# Fitting a nanobody to a helix and strand surface of a bacterial monooxygenase

The site studied here, on an antibiotic biosynthesis monooxygenase from Maritimibacter, mixes nonpolar side chains with charged ones across helix and strand. A binder must cover the nonpolar groups while replacing the hydrogen bonds that nearby polar groups lose with their water. All structures and outcomes were computed, and none was measured experimentally.

Target sequence: MYKFIITIDCVPGGREKILARAPVAQAATRAEAGCLQYDFFACTDKPERLVFVETWQDRAAHDFHMEQGHTKDFIAFHEQFHDRLVFETVQPATDQ

Starting nanobody: EVQLVESGGGLVQAGGSLRLSCVASGITLGNNSLAWYRQPPGNERDWVATILLRVGVYADSVKGRFTVSRDNAKNTLYLQMNSLEPEDTATYYCWDSYHRIWGQGTLVTVSS

Predicted structure:
């Protein structure tokens, strides 16, 4: 399992523009065989903050996703609207 | 201290090529979203290219001519610029969106 959290702090008005594209991005991404989760969340009290949560079956599924035309188009689109982007790999807690 | 330092700018004739480098210190460039911007003389700073992980995306004005890449072993972001045009004349900046840090810029001048 291969999981990411992406936090974007948008320029003013940018979150609404990104979220307007979100249904199209979710539909295309969730159609990929290795996609387990592709969800967008709006922060309730920071009007320009949004979070993606992505879960992939394995690294190969995510590598395939990153090469798709729809993925590249969406990255190019939202680059215009973010003031800060934080990309975090999530790992399960371990007993060790 | 976290720094981004660009290099590789200079004077080049139209049709020529340059490779810009942006070396980071004090951070690892791993998963950060990294970008190139440019500021033409007397104009605002414009987005040029972004790399996220290993995938590059580009402004329409540079697609097919410019390539962004990253070498994690050297902690360096690159911009390969081919088929340069006078309209590409600008100061080029690298940008780390995670740390919100700009480099100091490197000047590219393309003569006709």
């Amino acid at each position: 399992m291969y999981k990411f959290i992406i936090t974007i702090d948008c320029v003013p008005g940018g979150r609404e523009k990104i979220l307007a594209r979100a249904p199209v991005a979710q539909a295309a991404t969730r159609a990929e065989a290795g996609c387990l989760q592709y969800d967008f969340f709006a922060c309730t009290d920071k009007p320009e903050r949004l979070v993606f949560v992505e879960t992939w079956q394995d690294r190969a599924a995510h590598d395939f996703h990153m090469e798709q035309g729809h993925t590249k188009d969406f990255i190019a689109f939202h680059e215009q609207f973010h003031d800060r982007l934080v990309f975090e790999t999530v790992q399960p807690a371990t007993d060790q | 201290e976290v720094q981004l330092v660009e290099s590789g700018g200079g004077l080049v004739q139209a049709g020529g090529s340059l490779r810009l480098s942006c070396v980071a210190s004090g951070i690892t460039l791993g998963n950060n979203s990294l970008a190139w911007y440019r500021q033409p003389p007397g104009n605002e700073r414009d987005w040029v290219a972004t790399i996220l992980l290993r995938v590059g995306v580009y402004a329409d004005s540079v697609k097919g001519r410019f390539t962004v890449s990253r070498d994690n072993a050297k902690n360096t972001l690159y911009l390969q610029m081919n088929s340069l045009e006078p309209e590409d004349t600008a100061t080029y900046y690298c940008w780390d969106s995670y740390h919100r840090i700009w480099g100091q810029g490197t000047l590219v001048t393309v003569s006709s």

Numbering is sequential along each chain. Every edit was made in the binder, and each variant was compared with the parent, the best design at that point.

## 1. Positions 54, 55 and 97

Changing arginine 54 to aspartate, valine 55 to isoleucine and serine 97 to glycine probably lowered affinity greatly, according to the model. No reliable pose emerged. In the parent's CDR2, Arg54 formed a salt bridge with target Asp63 and Val55 rested on target Met66 and Lys72, while Ser97 in CDR3 only grazed the target. Aspartate might repel Asp63, but the edits could not be separated.

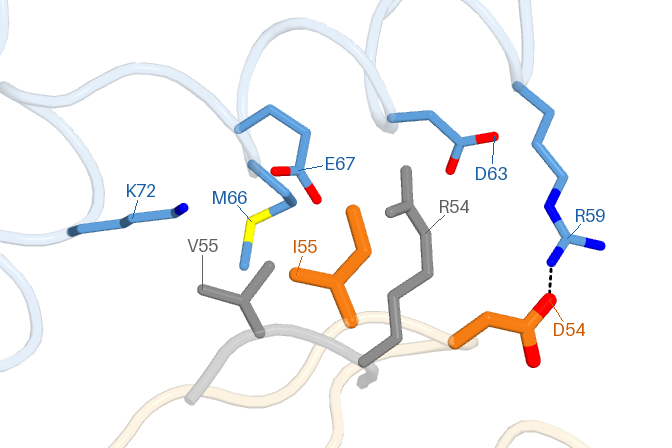
Valine 55 to isoleucine and arginine 54 to aspartate near target Asp63, Met66 and Lys72, with old side chains gray, new ones orange and target residues blue. Throughout, dashed lines are the polar contacts of just the one model drawn; the text follows the consensus of the predictions, so the two can differ.

## 2. Positions 33 and 57

Evaluating serine 33 to arginine with valine 57 to leucine suggested much poorer binding. Ser33 in CDR1 had touched target Leu85, and Val57 in CDR2 had lain against the target helix at Lys72, Ile75 and Ala76. Either larger side chain may have crowded the interface, which could no longer be modelled with confidence.

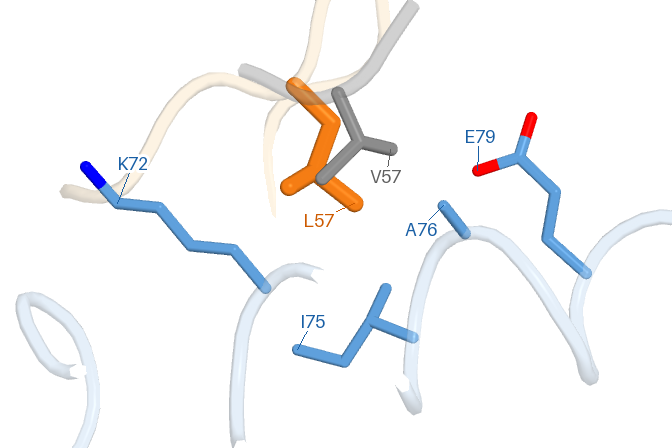
Valine 57 to leucine beside target Lys72, Ile75, Ala76 and Glu79.

## 3. Position 57

Valine 57 to tyrosine was predicted to be strongly affinity-reducing. The compact valine's fit against the target helix gave way to an uncertain pose, suggesting too little room for an aromatic ring.

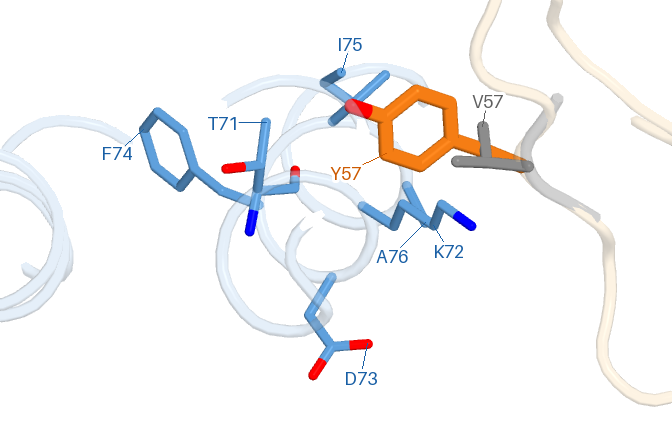
Valine 57 to tyrosine, laid onto the parent's pose, beside target Lys72, Ile75 and Ala76.

## 4. Positions 54 and 97

With arginine 54 to serine and serine 97 to lysine, predicted affinity improved greatly, and this variant became the parent. Lys97 reached where serine had not, forming a salt bridge with target Glu79 and hydrogen bonds to His82 and the backbone of both residues. Its own backbone bonded to that of target Leu85. Lysine plausibly suited this cluster of acceptors at the helix end, although the edits were not isolated.

Ser54 gave up the salt bridge to target Asp63. Binder Trp95 gained contact with target Asp83, while binder Tyr37 lost its hydrogen bond to Glu79.

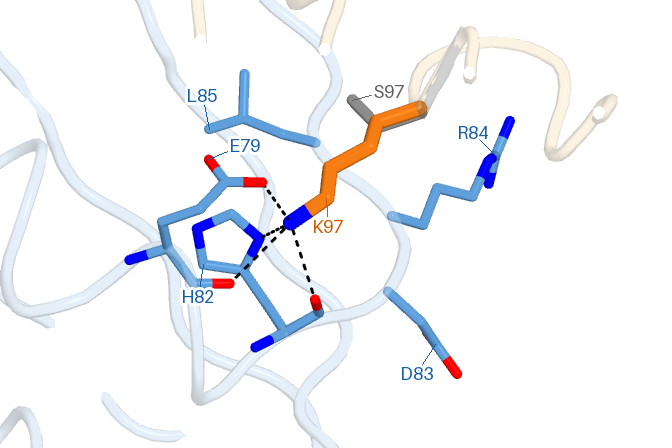
Serine 97 to lysine among target Glu79, His82, Asp83, Arg84 and Leu85.

## 5. Positions 33 and 53

The binder bearing serine 33 to tyrosine and leucine 53 to valine was predicted to engage far less tightly than the parent. Tyr33 still touched target Leu85, but Val53 in CDR2 lost leucine's packing on target Met66 and Phe87. The pose shifted, and binder Lys97 lost its bond to the target Glu79 backbone. Adding bulk in one loop while removing it from another may have unseated the binder.

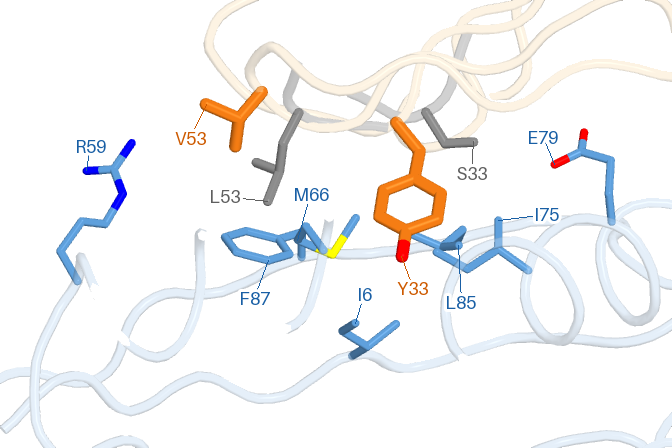
Serine 33 to tyrosine and leucine 53 to valine near target Met66, Glu79, Leu85 and Phe87.

## 6. Positions 53 and 95

The computed consequence of leucine 53 to glutamate with tryptophan 95 to arginine was roughly preserved binding, and the parent was retained. Glu53 kept contact with target Phe87 but not Met66. In CDR3, Arg95 replaced tryptophan's packing on target Asp83 with a hydrogen bond to its backbone, and binder Leu52 gained contact with Phe87. Gains and losses may have cancelled.

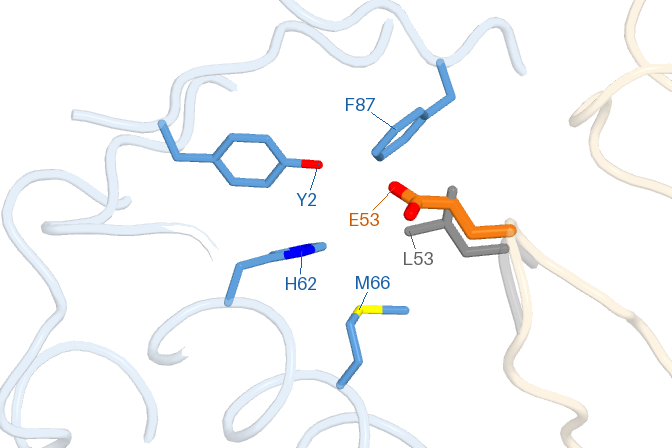
Leucine 53 to glutamate near target His62, Met66 and Phe87.

## 7. Positions 33 and 100

In the model, serine 33 to aspartate with arginine 100 to methionine probably lowered affinity sharply. No dependable pose remained. Arg100 in CDR3 had formed salt bridges with target Asp9 and Asp83, despite lying near target Arg84, and neutral methionine could not replace them. Asp33 may also have been costly, putting a charge where serine had met target Leu85.

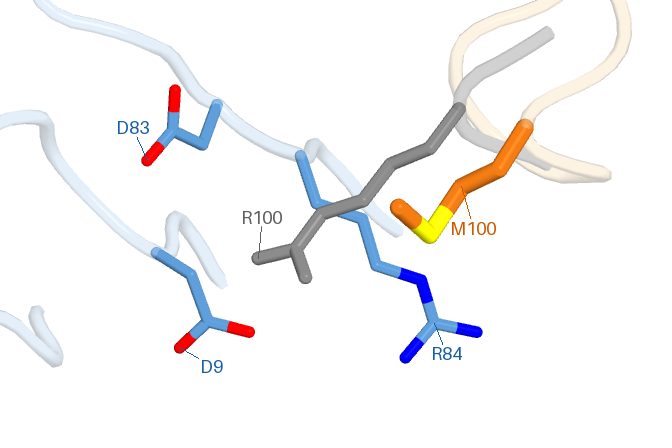
Arginine 100 to methionine beside target Asp9, Asp83 and Arg84.

## 8. Position 50

The calculation for threonine 50 to glutamine suggested much poorer binding, with no convincing pose. Thr50 in CDR2 had both touched and hydrogen-bonded to target Glu79. Glutamine can also donate hydrogen bonds, but was probably too long for so close a partner.

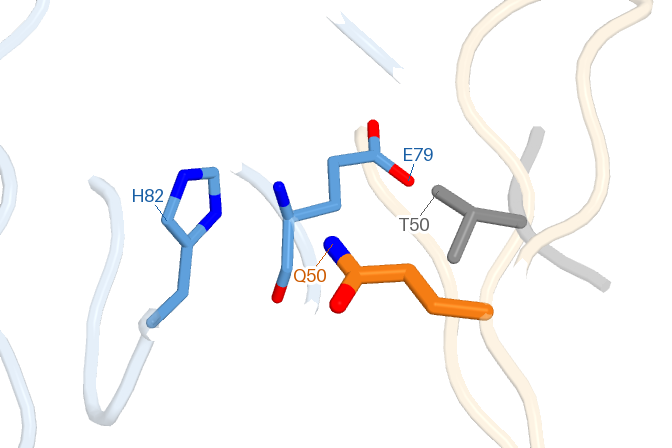
Threonine 50 to glutamine beside target Glu79 and His82.

## 9. Positions 50, 53 and 95

Threonine 50 to serine, leucine 53 to valine and tryptophan 95 to leucine were together predicted to be affinity-enhancing, and all were carried forward. Ser50 kept the hydrogen bond to target Glu79 and Leu95 kept the packing on target Asp83, while Val53 lost steady contact.

Binder Tyr37, Trp47 and Lys97 gained contacts with the target's His82 backbone, Gln80 and Arg84, respectively, although binder Tyr98 lost its backbone bond to Arg84. Smaller side chains may have let the surfaces settle differently.

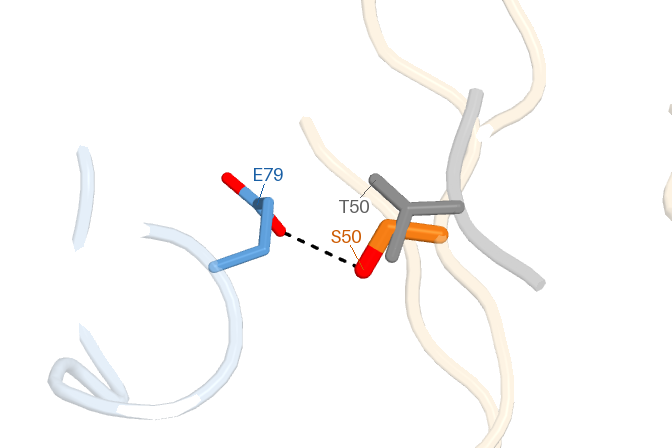
Threonine 50 to serine beside target Glu79.

## 10. Positions 58, 97 and 98

After tyrosine 58 to tryptophan, lysine 97 to arginine and tyrosine 98 to aspartate, predicted affinity worsened greatly. The pose was unresolved. Tyr58 in CDR2 had only brushed target Ala76, whereas Tyr98 in CDR3 had covered target Val86. Arginine's broad tip may not have fitted lysine's hydrogen-bonding network, and aspartate would cover valine poorly, but no single edit could be blamed.

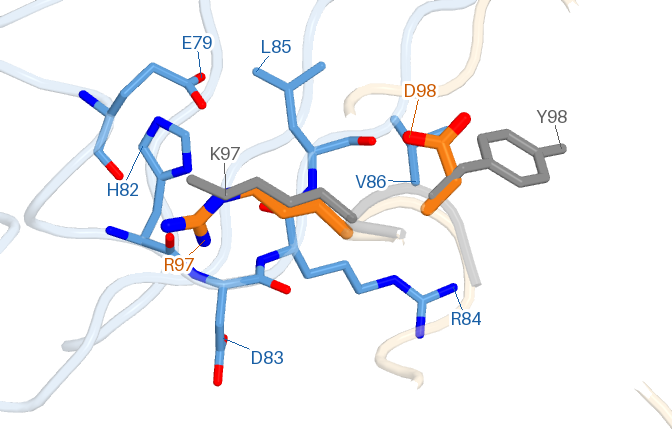
Lysine 97 to arginine and tyrosine 98 to aspartate, laid onto the parent's pose, near target Glu79, His82 and Val86.

## 11. Position 55

The binder bearing valine 55 to threonine was expected to engage about as tightly as the parent, which was kept. The similarly shaped threonine retained the packing on target Met66 and Lys72, so shape appeared to matter more than polarity.

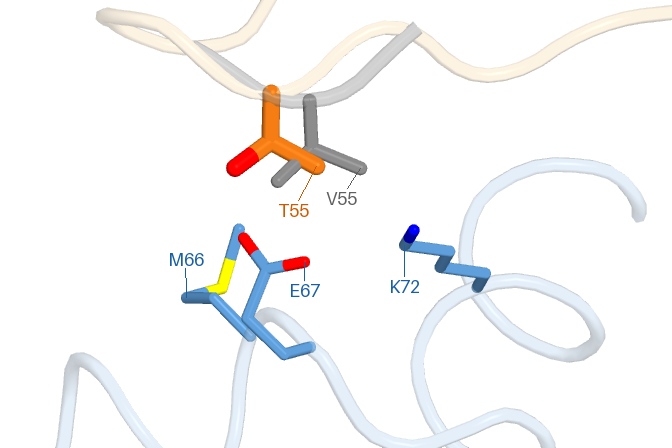
Valine 55 to threonine beside target Met66, Glu67 and Lys72.

## 12. Positions 31 and 97

Asparagine 31 to aspartate with lysine 97 to serine resulted in greatly weakened predicted binding. Position 31 in CDR1 went from no steady contact to grazing target Arg59. Ser97 kept only packing on target Leu85, losing the salt bridge and hydrogen bonds, which seemed the likelier cause. Binder Leu95 and Arg100 also stopped packing against target Asp83.

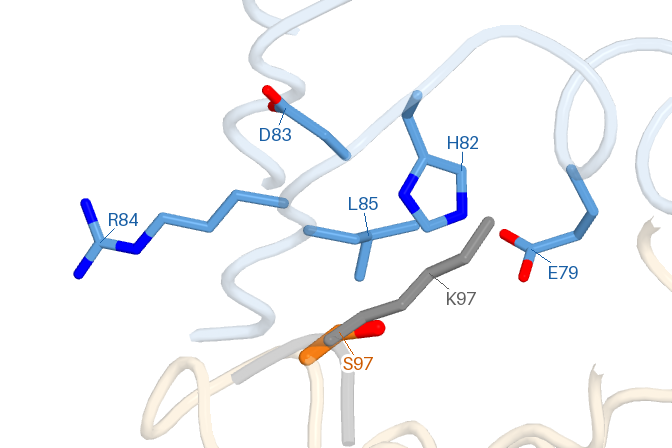
Lysine 97 to serine near target Glu79, His82, Asp83 and Leu85.

## 13. Position 33

By the model's estimate, serine 33 to tyrosine probably raised affinity, and it was carried forward. Where serine had touched only target Leu85, tyrosine also reached Ile75, Glu79 and His82 and hydrogen-bonded to Glu79. A ring bearing a hydroxyl seemed well matched to this mixed surface. Binder Tyr37 exchanged its bond to the His82 backbone for one to Glu79, and binder Leu52 and Val53 gained contact with target Phe87.

Tyr33 and Val53 had fared badly together in variant 5, so their value apparently depended on position 50 or 95.

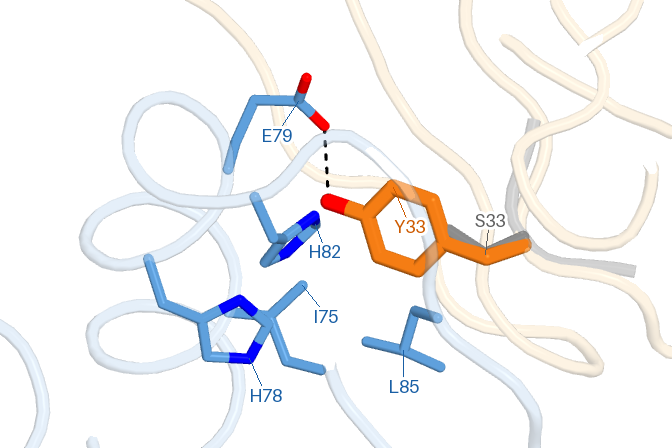
Serine 33 to tyrosine among target Ile75, Glu79, His82 and Leu85.

## 14. Position 33

Evaluating tyrosine 33 to tryptophan suggested poorer binding. Tryptophan still hydrogen-bonded to target Glu79 but touched His78 instead of His82. Binder Val53, Val55 and Lys97 lost packing on target Phe87, Lys72 and Asp83, respectively, as though the larger ring had propped the surfaces apart.

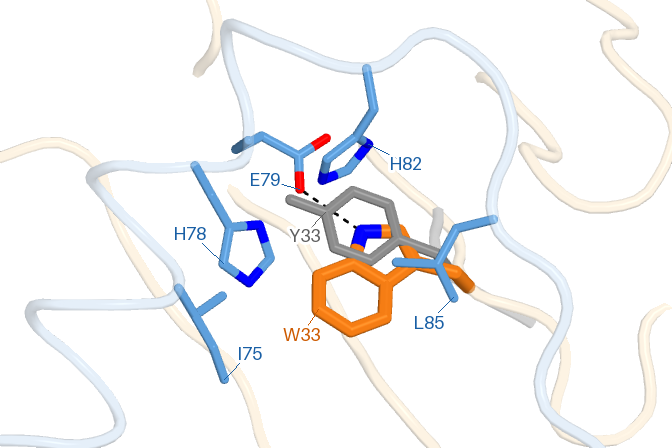
Tyrosine 33 to tryptophan among target Ile75, His78, Glu79 and His82.

## 15. Position 50

Serine 50 to threonine was predicted to be about affinity-neutral and was not adopted. Either short hydroxyl side chain bonded to target Glu79, and binder Tyr33 gained contact with target His78. This design differed from variant 5 only in having Leu95 instead of Trp95, suggesting that the smaller residue there helped accommodate Tyr33 with Val53.

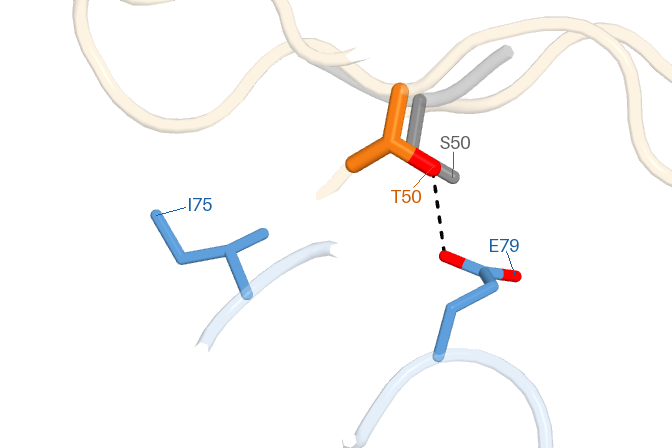
Serine 50 to threonine beside target Ile75 and Glu79.

## 16. Positions 52 and 53

With leucine 52 to valine and valine 53 to isoleucine, predicted affinity was roughly maintained, and the parent stood. Val52 kept contact with target Met66 and exchanged Phe87 for Ile75, while Ile53 stayed on Phe87. This nonpolar patch appeared to accept several aliphatic arrangements.

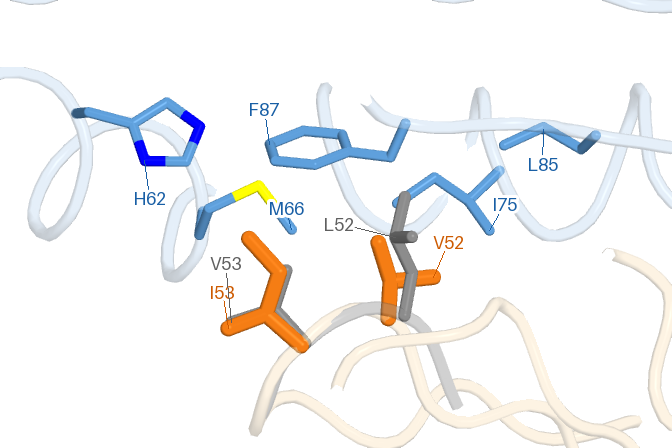
Leucine 52 to valine and valine 53 to isoleucine near target Met66, Ile75 and Phe87.

## 17. Position 97

The binder bearing lysine 97 to serine alone was predicted to engage far less tightly than the parent, and it had no reliable pose. Serine lacked the reach and charge to replace lysine's bonds with target Glu79 and His82. This isolated the importance of Lys97, which variants 4 and 12 had only implied.

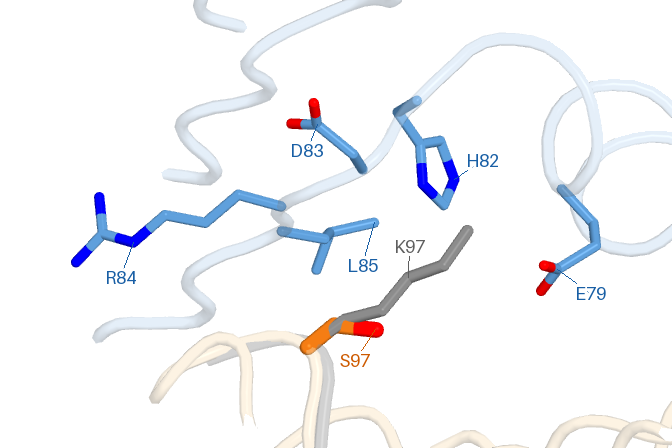
Lysine 97 to serine, laid onto the parent's pose, near target Glu79, His82 and Leu85.

## 18. Positions 53 and 98

The modelled consequence of valine 53 to leucine with tyrosine 98 to arginine was strengthened binding, and both edits were kept. Leu53 reached target Met66 as well as Phe87, plausibly covering the nonpolar patch more fully. Arg98 retained tyrosine's backbone bond to target Arg84 and its packing on Val86, so the contacts did not explain any contribution it made.

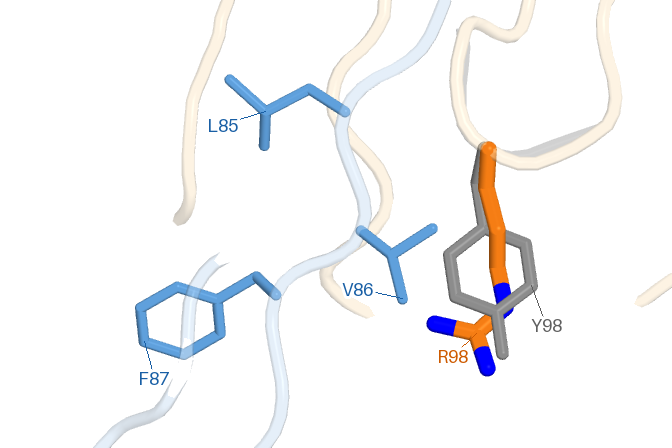
Tyrosine 98 to arginine beside target Leu85, Val86 and Phe87.

## 19. Positions 50 and 53

According to the model, serine 50 to threonine with leucine 53 to glycine probably lowered affinity. Thr50 kept the hydrogen bond to target Glu79, while Gly53 lost the packing on target Met66 and Phe87. Since threonine alone had been about neutral, glycine was the likelier cause.

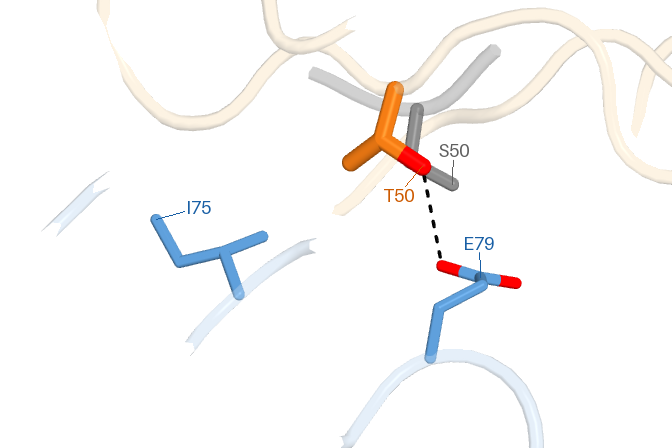
Serine 50 to threonine beside target Ile75 and Glu79.

## The resulting design and the needs of the site

Variant 18 was the best design, with a confidently modelled interface and far better predicted binding than the start. It differed from the start by Tyr33, Ser54, Ser50, Leu95, Lys97 and Arg98.

Final sequence: EVQLVESGGGLVQAGGSLRLSCVASGITLGNNYLAWYRQPPGNERDWVASILLSVGVYADSVKGRFTVSRDNAKNTLYLQMNSLEPEDTATYYCLDKRHRIWGQGTLVTVSS

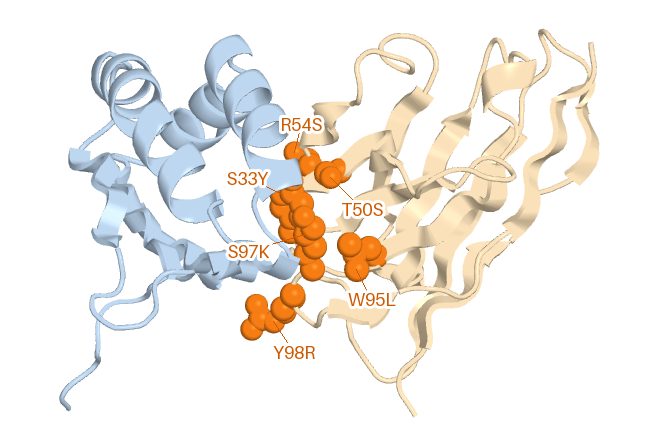
The final complex, with the target pale blue, the binder pale orange and side chains that differ from the start as orange spheres.

The predictions favored a binder that surrounds target Glu79 with hydrogen-bond donors: lysine at 97, tyrosine at 33, serine or threonine at 50, and framework Tyr37. Tyrosine at 33 was favored with leucine rather than tryptophan at 95. Aliphatic residues at 52 and 53 suited target Met66 and Phe87, with valine or threonine at 55, while Val57 and framework Trp47 lay along the helix. On the strand, the preferred design used arginine at 98 to cover target Val86 and arginine at 100 to pair with target Asp9 and Asp83.

The predictions disfavored serine at 97 and excess bulk, namely tryptophan at 33, glutamine at 50 and tyrosine at 57. Glycine at 53, charged residues at 33, arginine at 97, aspartate at 98 and methionine at 100 also appeared unfavorable, although each was tested only alongside other edits.